Q: The target is EngB, a probable GTP-binding protein from Bacillota: MWLKNVKYLLSAPSKTFWPKDEKKEICIVGRSNVGKSTLINKMTNNKNMAKVSKTPGLTKYLNFFDIDKTYRLVDTPGYGYAKTSKNGNDAFAQMMHEYLYERKNLIAIVLIIDAKVGFTNNDILLLDMVQNANHKTLLITSKTDQLNQKMKHQLKKQVQECNEHYGFMDVIYYSKFDDSYQKVTSAILSIFENESVVQ

The starting binder is a nanobody, numbered sequentially along its chain: EVQLVESGGGLVQAGESLRLSCAASGSISNFLEFGWYRQPPGKQREGVAAISNQDVTAYAESVKGRFAISKANAKNTVYLQMNSLRPEDTAVYYCKVIALSGEYWGQGTQVTVSS

Co-folded model of the target and the binder:
């Protein structure tokens, strides 16, 4: 199972260029190199979508994609990409603040964290912003194949503590070496089918 | 190296039309989006219109219905048809391209609309 007929629409540096329709959308966020592009490729069977996410000059824009002409997926730049952390993080935070507070089509955030790293300070700042904007988060941990049993236990404890605070819609432990991406795809489709646009 | 060359700017009266062109010199592989931006006198640069490689268009509300963005096939050229021009449309207009190789900007062309 995968997200079907995914088509790139446009890249938007600001709300001026956001698509002007009523399609439900989700937004995928995460640190640079967290494995977001690989997961997107597996979920969509579409290498060009992941390429857009990695393109220089697009690392500061929201990238809009249609799913089966019915739903929308929004891909963000990986945060922590900018070497000058204040300027890069400020621009990302401003873009995300505008998006989270003004985008009526948005029904959920999909946050990807690296299982070996856990939650970083930037992940927590984003989760706080998402919570303050009254949006829901689906949590995905990537690269779980790299954990021994002790690390898996530590990750699950950290995830439980964050889940108690943020109230994740679900938590999915993902590895690129198995079919766990199908659980992510199913969760996203369930979100589209069961969630309403936040007013 | 990629260069963008805008043309078609000038001085016109309110209510008239202009057509801007932006042509890429050099090679642009797998372009994703062309856009027009403008910087009014004393103001920050703002987005005007965009067209993706899938022919998806977006417009600023202030120009919707008056401006139309289009592109020429394999020539890597984009156009902005500006109808019913108003004095507030006075600005330096910039072409931008987003490609897999990066983001490129033109030098700008002046559009002045007198009342």
């Amino acid at each position: 199972m995968w997200l079907k007929n995914v088509k790139y629409l446009l890249s938007a540096p600001s709300k001026t260029f956001w698509p002007k329709d009523e399609k439900k959308e989700i937004c995928i966020v995460g640190r640079s190199n967290v494995g977001k592009s690989t997961l997107i490729n597996k979920m969509t069977n579409n290498k060009n979508m992941a390429k857009v996410s990695k393109t220089p000059g697009l690392t500061k824009y929201l990238n809009f994609f249609d799913i089966d002409k019915t739903y929308r997926l929004v891909d963000t730049p990986g945060y922590g990409y900018a070497k000058t952390s204040k300027n890069g993080n400020d621009a990302f935070a401003q873009m995300m603040h505008e998006y989270l507070y003004e985008r009526k089509n948005l029904i959920a955030i999909v946050l990807i964290i690296d299982a070996k790293v856990g939650f970083t300070n930037n992940d927590i700042l984003l989760l706080d912003m998402v919570q303050n904007a009254n949006h829901k988060t689906l949590l995905i941990t990537s690269k779980t194949d790299q954990l021994n049993q002790k690390m898996k236990h530590q990750l699950k404890k950290q995830v439980q503590e964050c889940n108690e605070h943020y109230g994740f819609m679900d938590v999915i432990y993902y590895s690129k070496f198995d079919d766990s991406y199908q659980k992510v795809t199913s969760a996203i489709l369930s979100i589209f089918e069961n969630e309403s646009v936040v007013q | 190296e990629v260069q963008l060359v805008e043309s078609g700017g000038g001085l016109v009266q309110a209510g008239e039309s202009l057509r801007l062109s932006c042509a890429a010199s050099g090679s642009i592989s797998n372009f994703l989006e062309f856009g027009w931006y403008r910087q009014p006198p004393g103001k920050q640069r703002e987005g005007v219109a965009a067209i993706s490689n899938q022919d998806v268009t977006a417009y600023a509300e202030s120009v919707k219905g008056r401006f139309a963005i289009s592109k020429a096939n394999a020539k890597n050229t984009v156009y902005l048809q500006m109808n019913s021009l108003r004095p507030e449309d006075t600005a330096v207009y910039y072409c931008k391209v987003i490609a897999l190789s990066g983001e490129y900007w033109g030098q700008g062309t002046q559009v002045t609309v007198s009342s």

Where do they meet?

A: The binder's CDR2 follows the target strand from Lys7 to Ser11, while binder Tyr37, Ala50 and Ala58 gather around target Phe17 in the next loop. CDR1 reaches the strand and helical Val52, and CDR3 meets the stretch from Thr55 to Tyr61. All structures and binding changes here are computer predictions, not laboratory measurements.

Q: The first round is Y59N+I98F. Binder Tyr59 grazes target Thr16, and Ile98 rests against target Leu58 and Tyr61. What's the predicted effect on binding?

A: Negative. No reliable complex emerges, so contacts cannot explain it. The starting design remains the parent sequence.

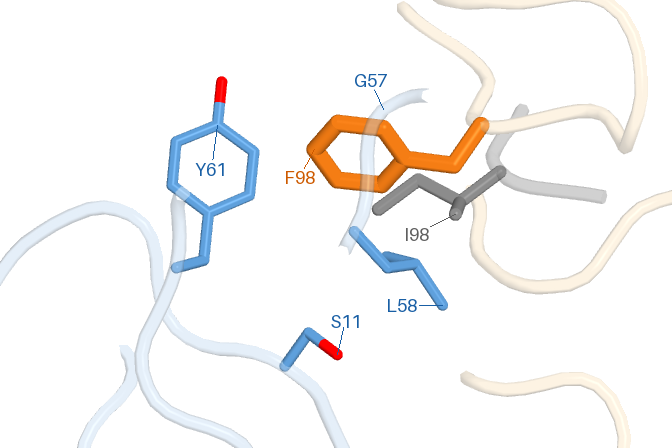
I98F near target Leu58 and Tyr61, with the old side chain gray, the new one orange and target residues blue. Only one of the repeated predictions is pictured each time, with dashes for its possible hydrogen bonds; a bond that most other predictions lack is treated as absent in the text.

Q: Next is E33Q+A58V+E103V. Binder Glu33 hydrogen-bonds to target Ser11's backbone, Ala58 touches Phe17, and Glu103 has a salt bridge with Lys60 and a hydrogen bond to Tyr61. Would predicted binding remain the same?

A: No, it would increase greatly. Gln33 keeps its bond and adds one to target Tyr8, and Val58 covers Leu10 as well as Phe17. Val103 trades the polar contacts for packing against Gly57 and Leu58 and a backbone bond with Pro56. Binder Leu100 also gains target Val52. Better hydrophobic coverage probably helps, though the credit is shared. This becomes the parent sequence.

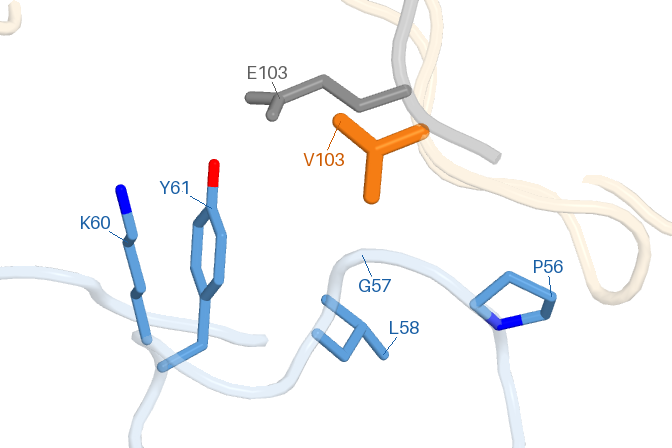
E103V beside target Pro56, Gly57, Leu58, Lys60 and Tyr61.

Q: Binder Asn53 brushes target Tyr8, and Leu100 lies against Lys51 and Val52. Does N53I+L100P lose or gain predicted affinity?

A: It loses affinity. Ile53 settles against Tyr8, but Pro100 only skims Thr55 and Pro56. Losing the helix contact may outweigh the gain.

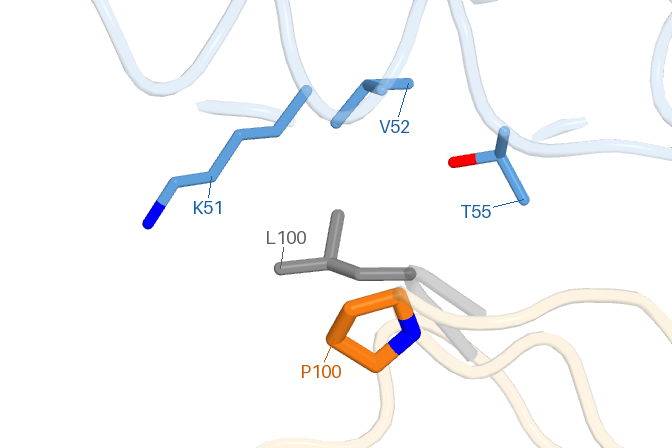
L100P near target Lys51, Val52 and Thr55.

Q: Binder Leu32 contacts target Tyr8 and Val52, Val58 covers Leu10 and Phe17, and Gly102 skims Thr55 and Pro56. Is L32G+V58D+G102D likely to strengthen binding?

A: No, it probably weakens it greatly. The binder has no dependable placement. Removing one greasy side chain and putting a charge against Leu10 and Phe17 are both plausible causes.

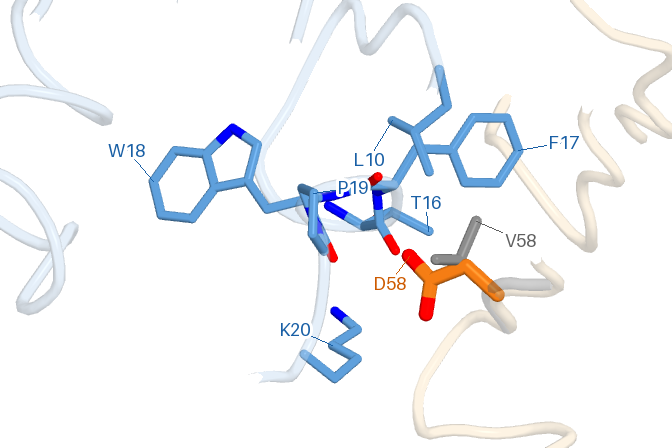
V58D near target Leu10 and Phe17, with the variant laid onto the parent's pose.

Q: Binder Leu32 sits against target Tyr8 and Val52, Ile98 against Leu58, and Leu100 against Lys51 and Val52. What's the expected effect of L32W+I98Y+L100F?

A: Negative. Trp32 additionally reaches target Asn48, Lys51, Thr55 and Leu58, hydrogen-bonding to Thr55, and Tyr98 adds Ser11 and Tyr61. But Phe100 loses Val52, and binder Val103 loses Leu58. The rings may win their contacts by disturbing CDR3's fit.

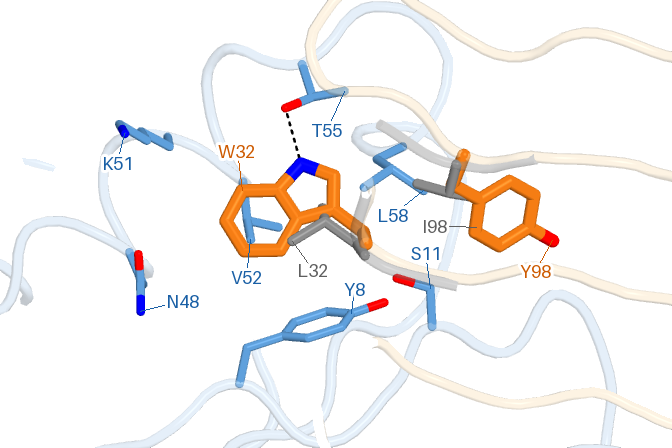
L32W and I98Y among target Tyr8, Ser11, Lys51, Val52, Thr55 and Leu58.

Q: Binder Ser52 hydrogen-bonds to target Leu9's backbone and touches Leu10, while Tyr59 grazes Thr16 and Lys20. With S52E+Y59E, would modelled binding stay the same?

A: No, it would fall sharply, leaving no credible pose. Glutamate may be too large for position 52, so close to the strand.

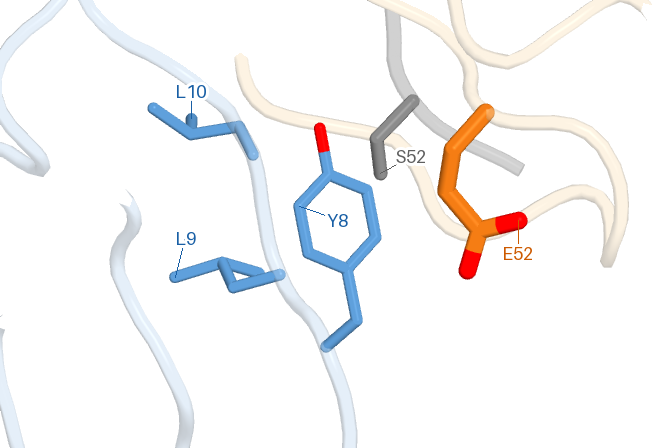
S52E beside target Tyr8, Leu9 and Leu10.

Q: Binder Ala50 touches target Phe17, and Val56 touches Leu9. Does A50W+V56Y lose or gain predicted affinity?

A: It loses a great deal. Trp50 adds target Pro13 and Tyr61, while Tyr56 adds Leu10, Pro19 and a hydrogen bond to Lys20's backbone. Yet binder Val58 loses Leu10, suggesting that the extra bulk disrupts existing packing.

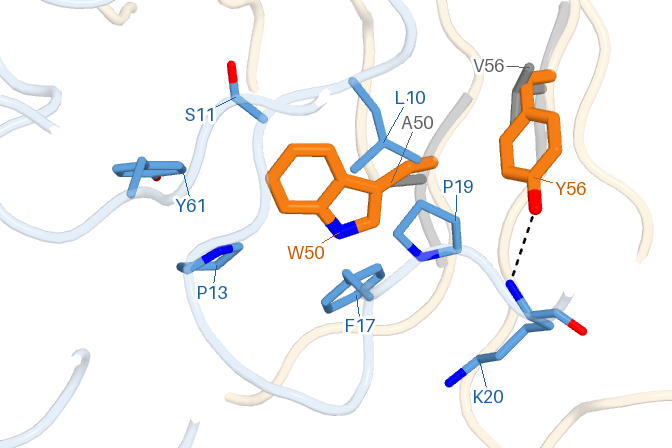
A50W and V56Y around target Leu10, Pro13, Phe17, Pro19, Lys20 and Tyr61.

Q: Is L32K+V56I likely to strengthen binding? Binder Leu32 spans target Tyr8 and Val52, and Val56 meets Leu9.

A: No, it probably weakens it considerably. Ile56 keeps Leu9, but Lys32 holds only Tyr8, and binder Leu100 also loses Val52. A charge seems ill suited to this nonpolar junction of strand and helix.

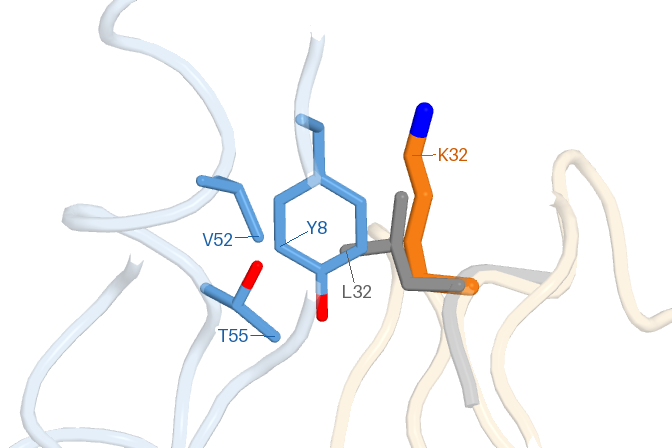
L32K near target Tyr8, Val52 and Thr55.

Q: Binder Tyr59 lightly contacts target Thr16 and Lys20, and Leu100 leans on Lys51 and Val52. What's the predicted effect of Y59R+L100K?

A: Strongly negative. Arg59 stays peripheral, and Lys100 leaves the helix, merely brushing Thr55 and Pro56. Both place positive charge near target lysines, so repulsion may compound the lost packing.

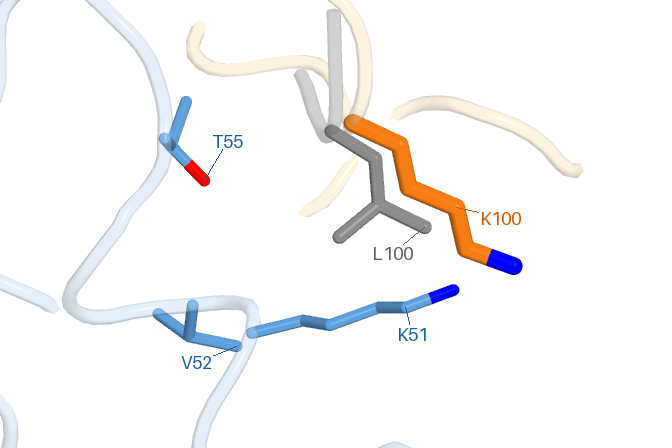
L100K near target Lys51, Val52 and Thr55.

Q: Binder Ala99 grazes target Thr55, Ser101 grazes Pro56, and Leu32 contacts Tyr8 and Val52. Would L32K+A99P+S101P leave computed binding unchanged?

A: No, it would drop steeply, with no trustworthy complex. Lys32 is again suspect, and two prolines could distort CDR3.

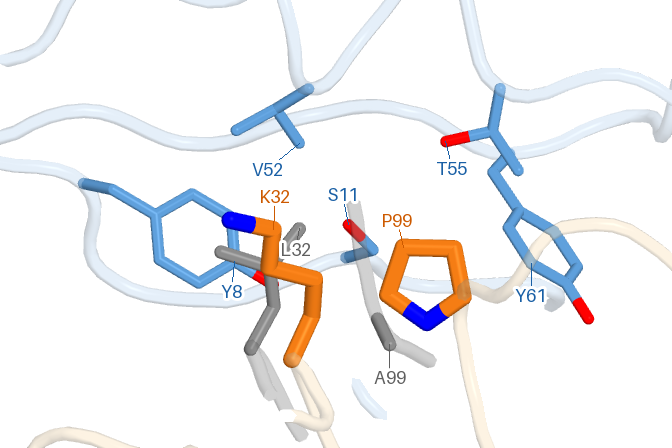
L32K and A99P near target Tyr8, Ser11, Val52, Thr55 and Tyr61.

Q: Binder Ala50 meets target Phe17, Leu100 meets Lys51 and Val52, and Ser101 skims Pro56. Does A50Y+L100Y+S101A lose or gain expected affinity?

A: It loses heavily, and its placement is uncertain. Rings at 50 and 100 have each appeared in a losing variant already, so crowding is plausible.

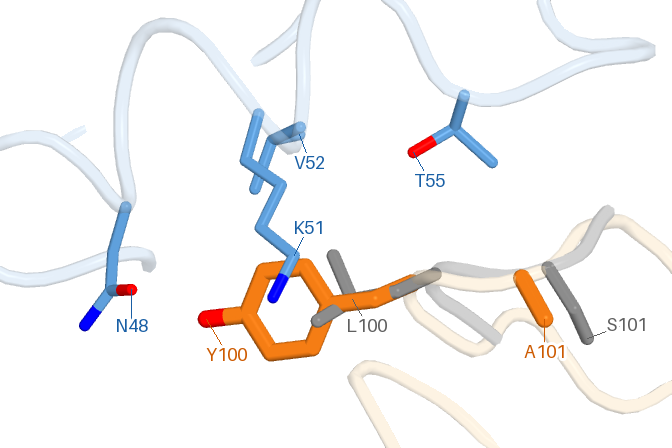
L100Y and S101A near target Asn48, Lys51, Val52 and Thr55.

Q: Binder Ser52 bonds to target Leu9's backbone and touches Leu10, while Asn53 brushes Tyr8. Is S52G+N53P likely to strengthen binding?

A: Yes, likely. Gly52 gives up the hydrogen bond and only skims Leu9, but Pro53 rests against Tyr8's ring. Glycine's freedom and proline's rigidity may together shape CDR2 to the strand. Both join the parent sequence.

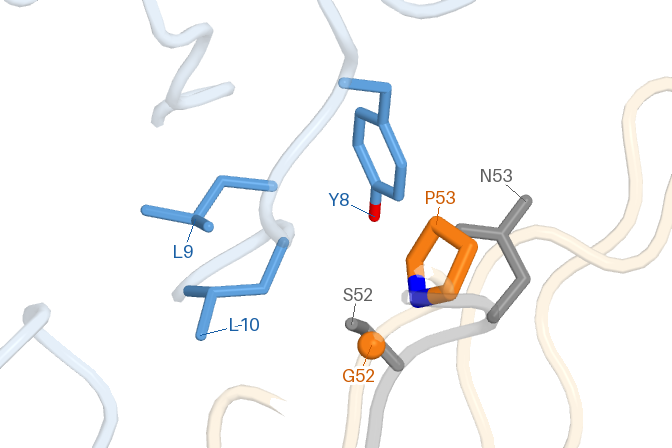
S52G and N53P beside target Tyr8, Leu9 and Leu10.

Q: Q33E+P53N+V58A restores three starting residues. Binder Gln33 bonds to target Tyr8 and Ser11 and touches Leu10, Pro53 meets Tyr8, and Val58 covers Leu10 and Phe17. What's the predicted effect?

A: Strongly negative. Glu33 keeps the same contacts, and Asn53 even adds hydrogen bonds to the strand's backbone, but Ala58 loses Leu10. That lost packing, the cost of burying glutamate or a looser CDR2 could each contribute.

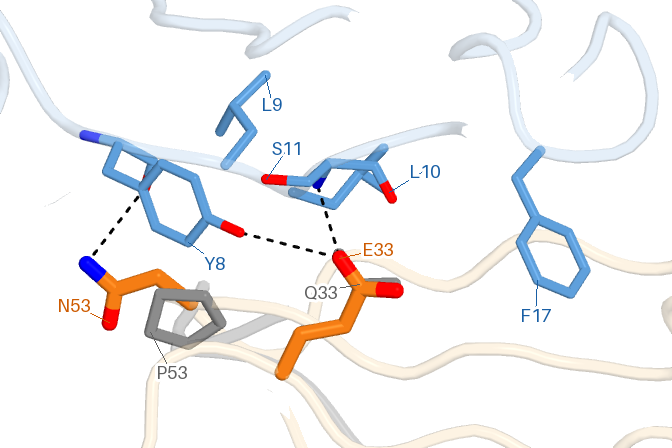
Q33E and P53N along target Tyr8, Leu9, Leu10 and Ser11.

Q: Binder Gln33 bonds to target Tyr8 and Ser11, Gly52 skims Leu9, and Leu100 now touches just Lys51. With Q33I+G52D+L100S, would predicted binding hold steady?

A: No, it would decrease greatly, without a convincing pose. Isoleucine cannot make glutamine's side-chain hydrogen bonds, aspartate may crowd the strand, and serine offers little packing.

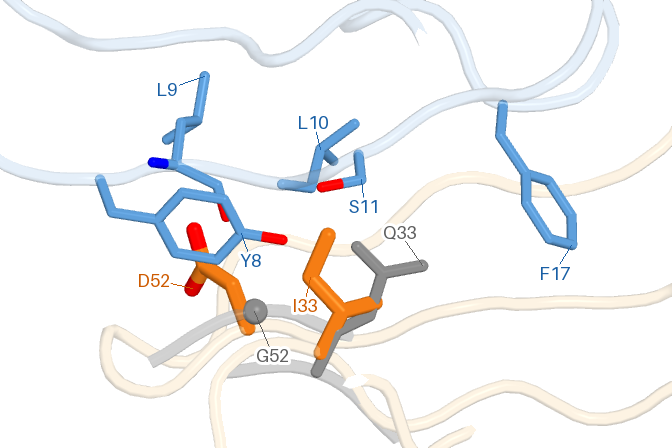
Q33I and G52D near target Tyr8 to Ser11, with the variant laid onto the parent's pose.

Q: Binder Gly52 lies near target Leu9, and Ile98 against Leu58. Does G52M+I98W lose or gain modelled affinity?

A: It loses substantially, and no reliable arrangement appears. Enlarging either position has accompanied a loss each time, which suggests limited room.

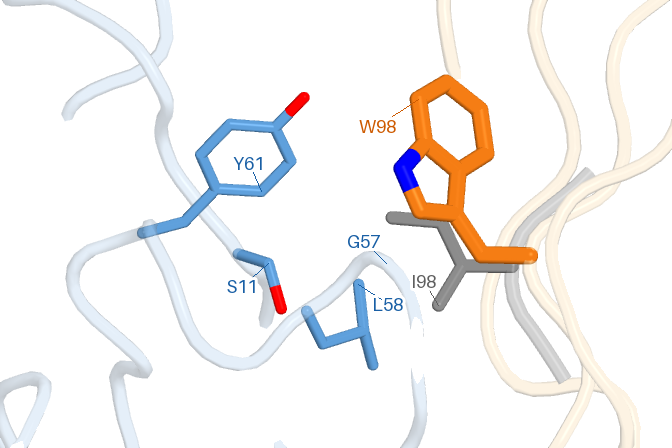
I98W near target Ser11, Gly57, Leu58 and Tyr61.

Q: Binder Val56 touches target Leu9, and Tyr59 grazes Thr16 and Lys20. Is V56M+Y59W likely to strengthen binding?

A: Yes, likely. Met56 spreads over Leu9, Leu10 and Pro19, while Trp59 lies against Lys20 and hydrogen-bonds to it through its own backbone. Binder Gln54 also gains Leu9. Together they seem to extend the interface onto the loop, with flexible methionine leaving Val58's packing intact. Both are kept.

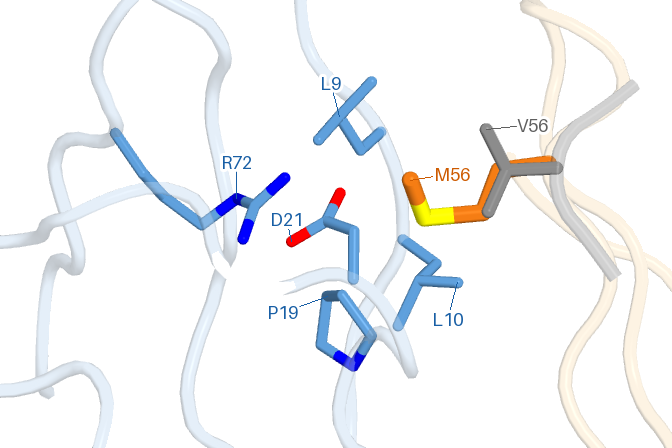
V56M near target Leu9, Leu10, Pro19, Asp21 and Arg72.

Q: Which design is best overall?

A: That last one, carrying E33Q+S52G+N53P+V56M+A58V+Y59W+E103V. It has a confidently modelled interface and is predicted to bind far better than the start: EVQLVESGGGLVQAGESLRLSCAASGSISNFLQFGWYRQPPGKQREGVAAIGPQDMTVWAESVKGRFAISKANAKNTVYLQMNSLRPEDTAVYYCKVIALSGVYWGQGTQVTVSS

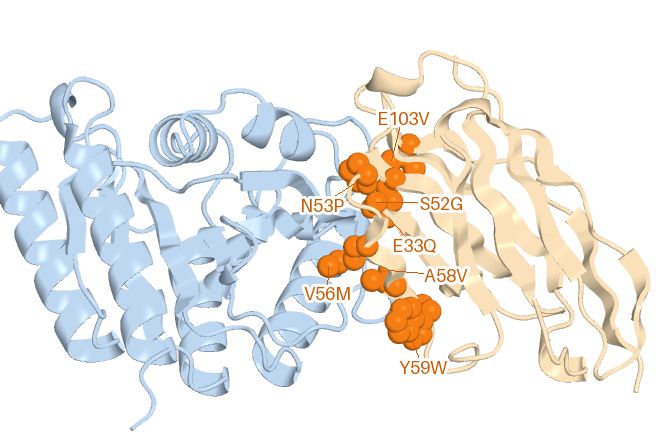
The final complex, with the target pale blue, the binder pale orange and side chains that differ from the start as orange spheres.

Q: What does this target want from a binder?

A: The predictions favor close, mostly nonpolar coverage of the target's Tyr8 to Ser11 strand and the loop bearing Phe17, Pro19 and Lys20. Along the strand, that means a neutral hydrogen-bonding side chain at binder position 33, glycine and proline at 52 and 53, and flexible methionine at 56. Valine at 58 bridges Leu10 and Phe17, helped at Phe17 by Tyr37 and small Ala50, and tryptophan at 59 meets Lys20.

Elsewhere they favor medium-sized aliphatic side chains: binder Leu32 against target Tyr8 and Val52, Ile98 against Leu58, Leu100 against Lys51, and Val103 against Gly57. Binder Lys96 keeps its hydrogen bond to target Tyr61.

They disfavor charges at binder positions 32, 33, 52, 58, 59 and 100, rings at 32, 50, 98 and 100, and prolines in CDR3. Every round combines substitutions, so these preferences are inferences, and extra contacts alone do not guarantee better predicted binding.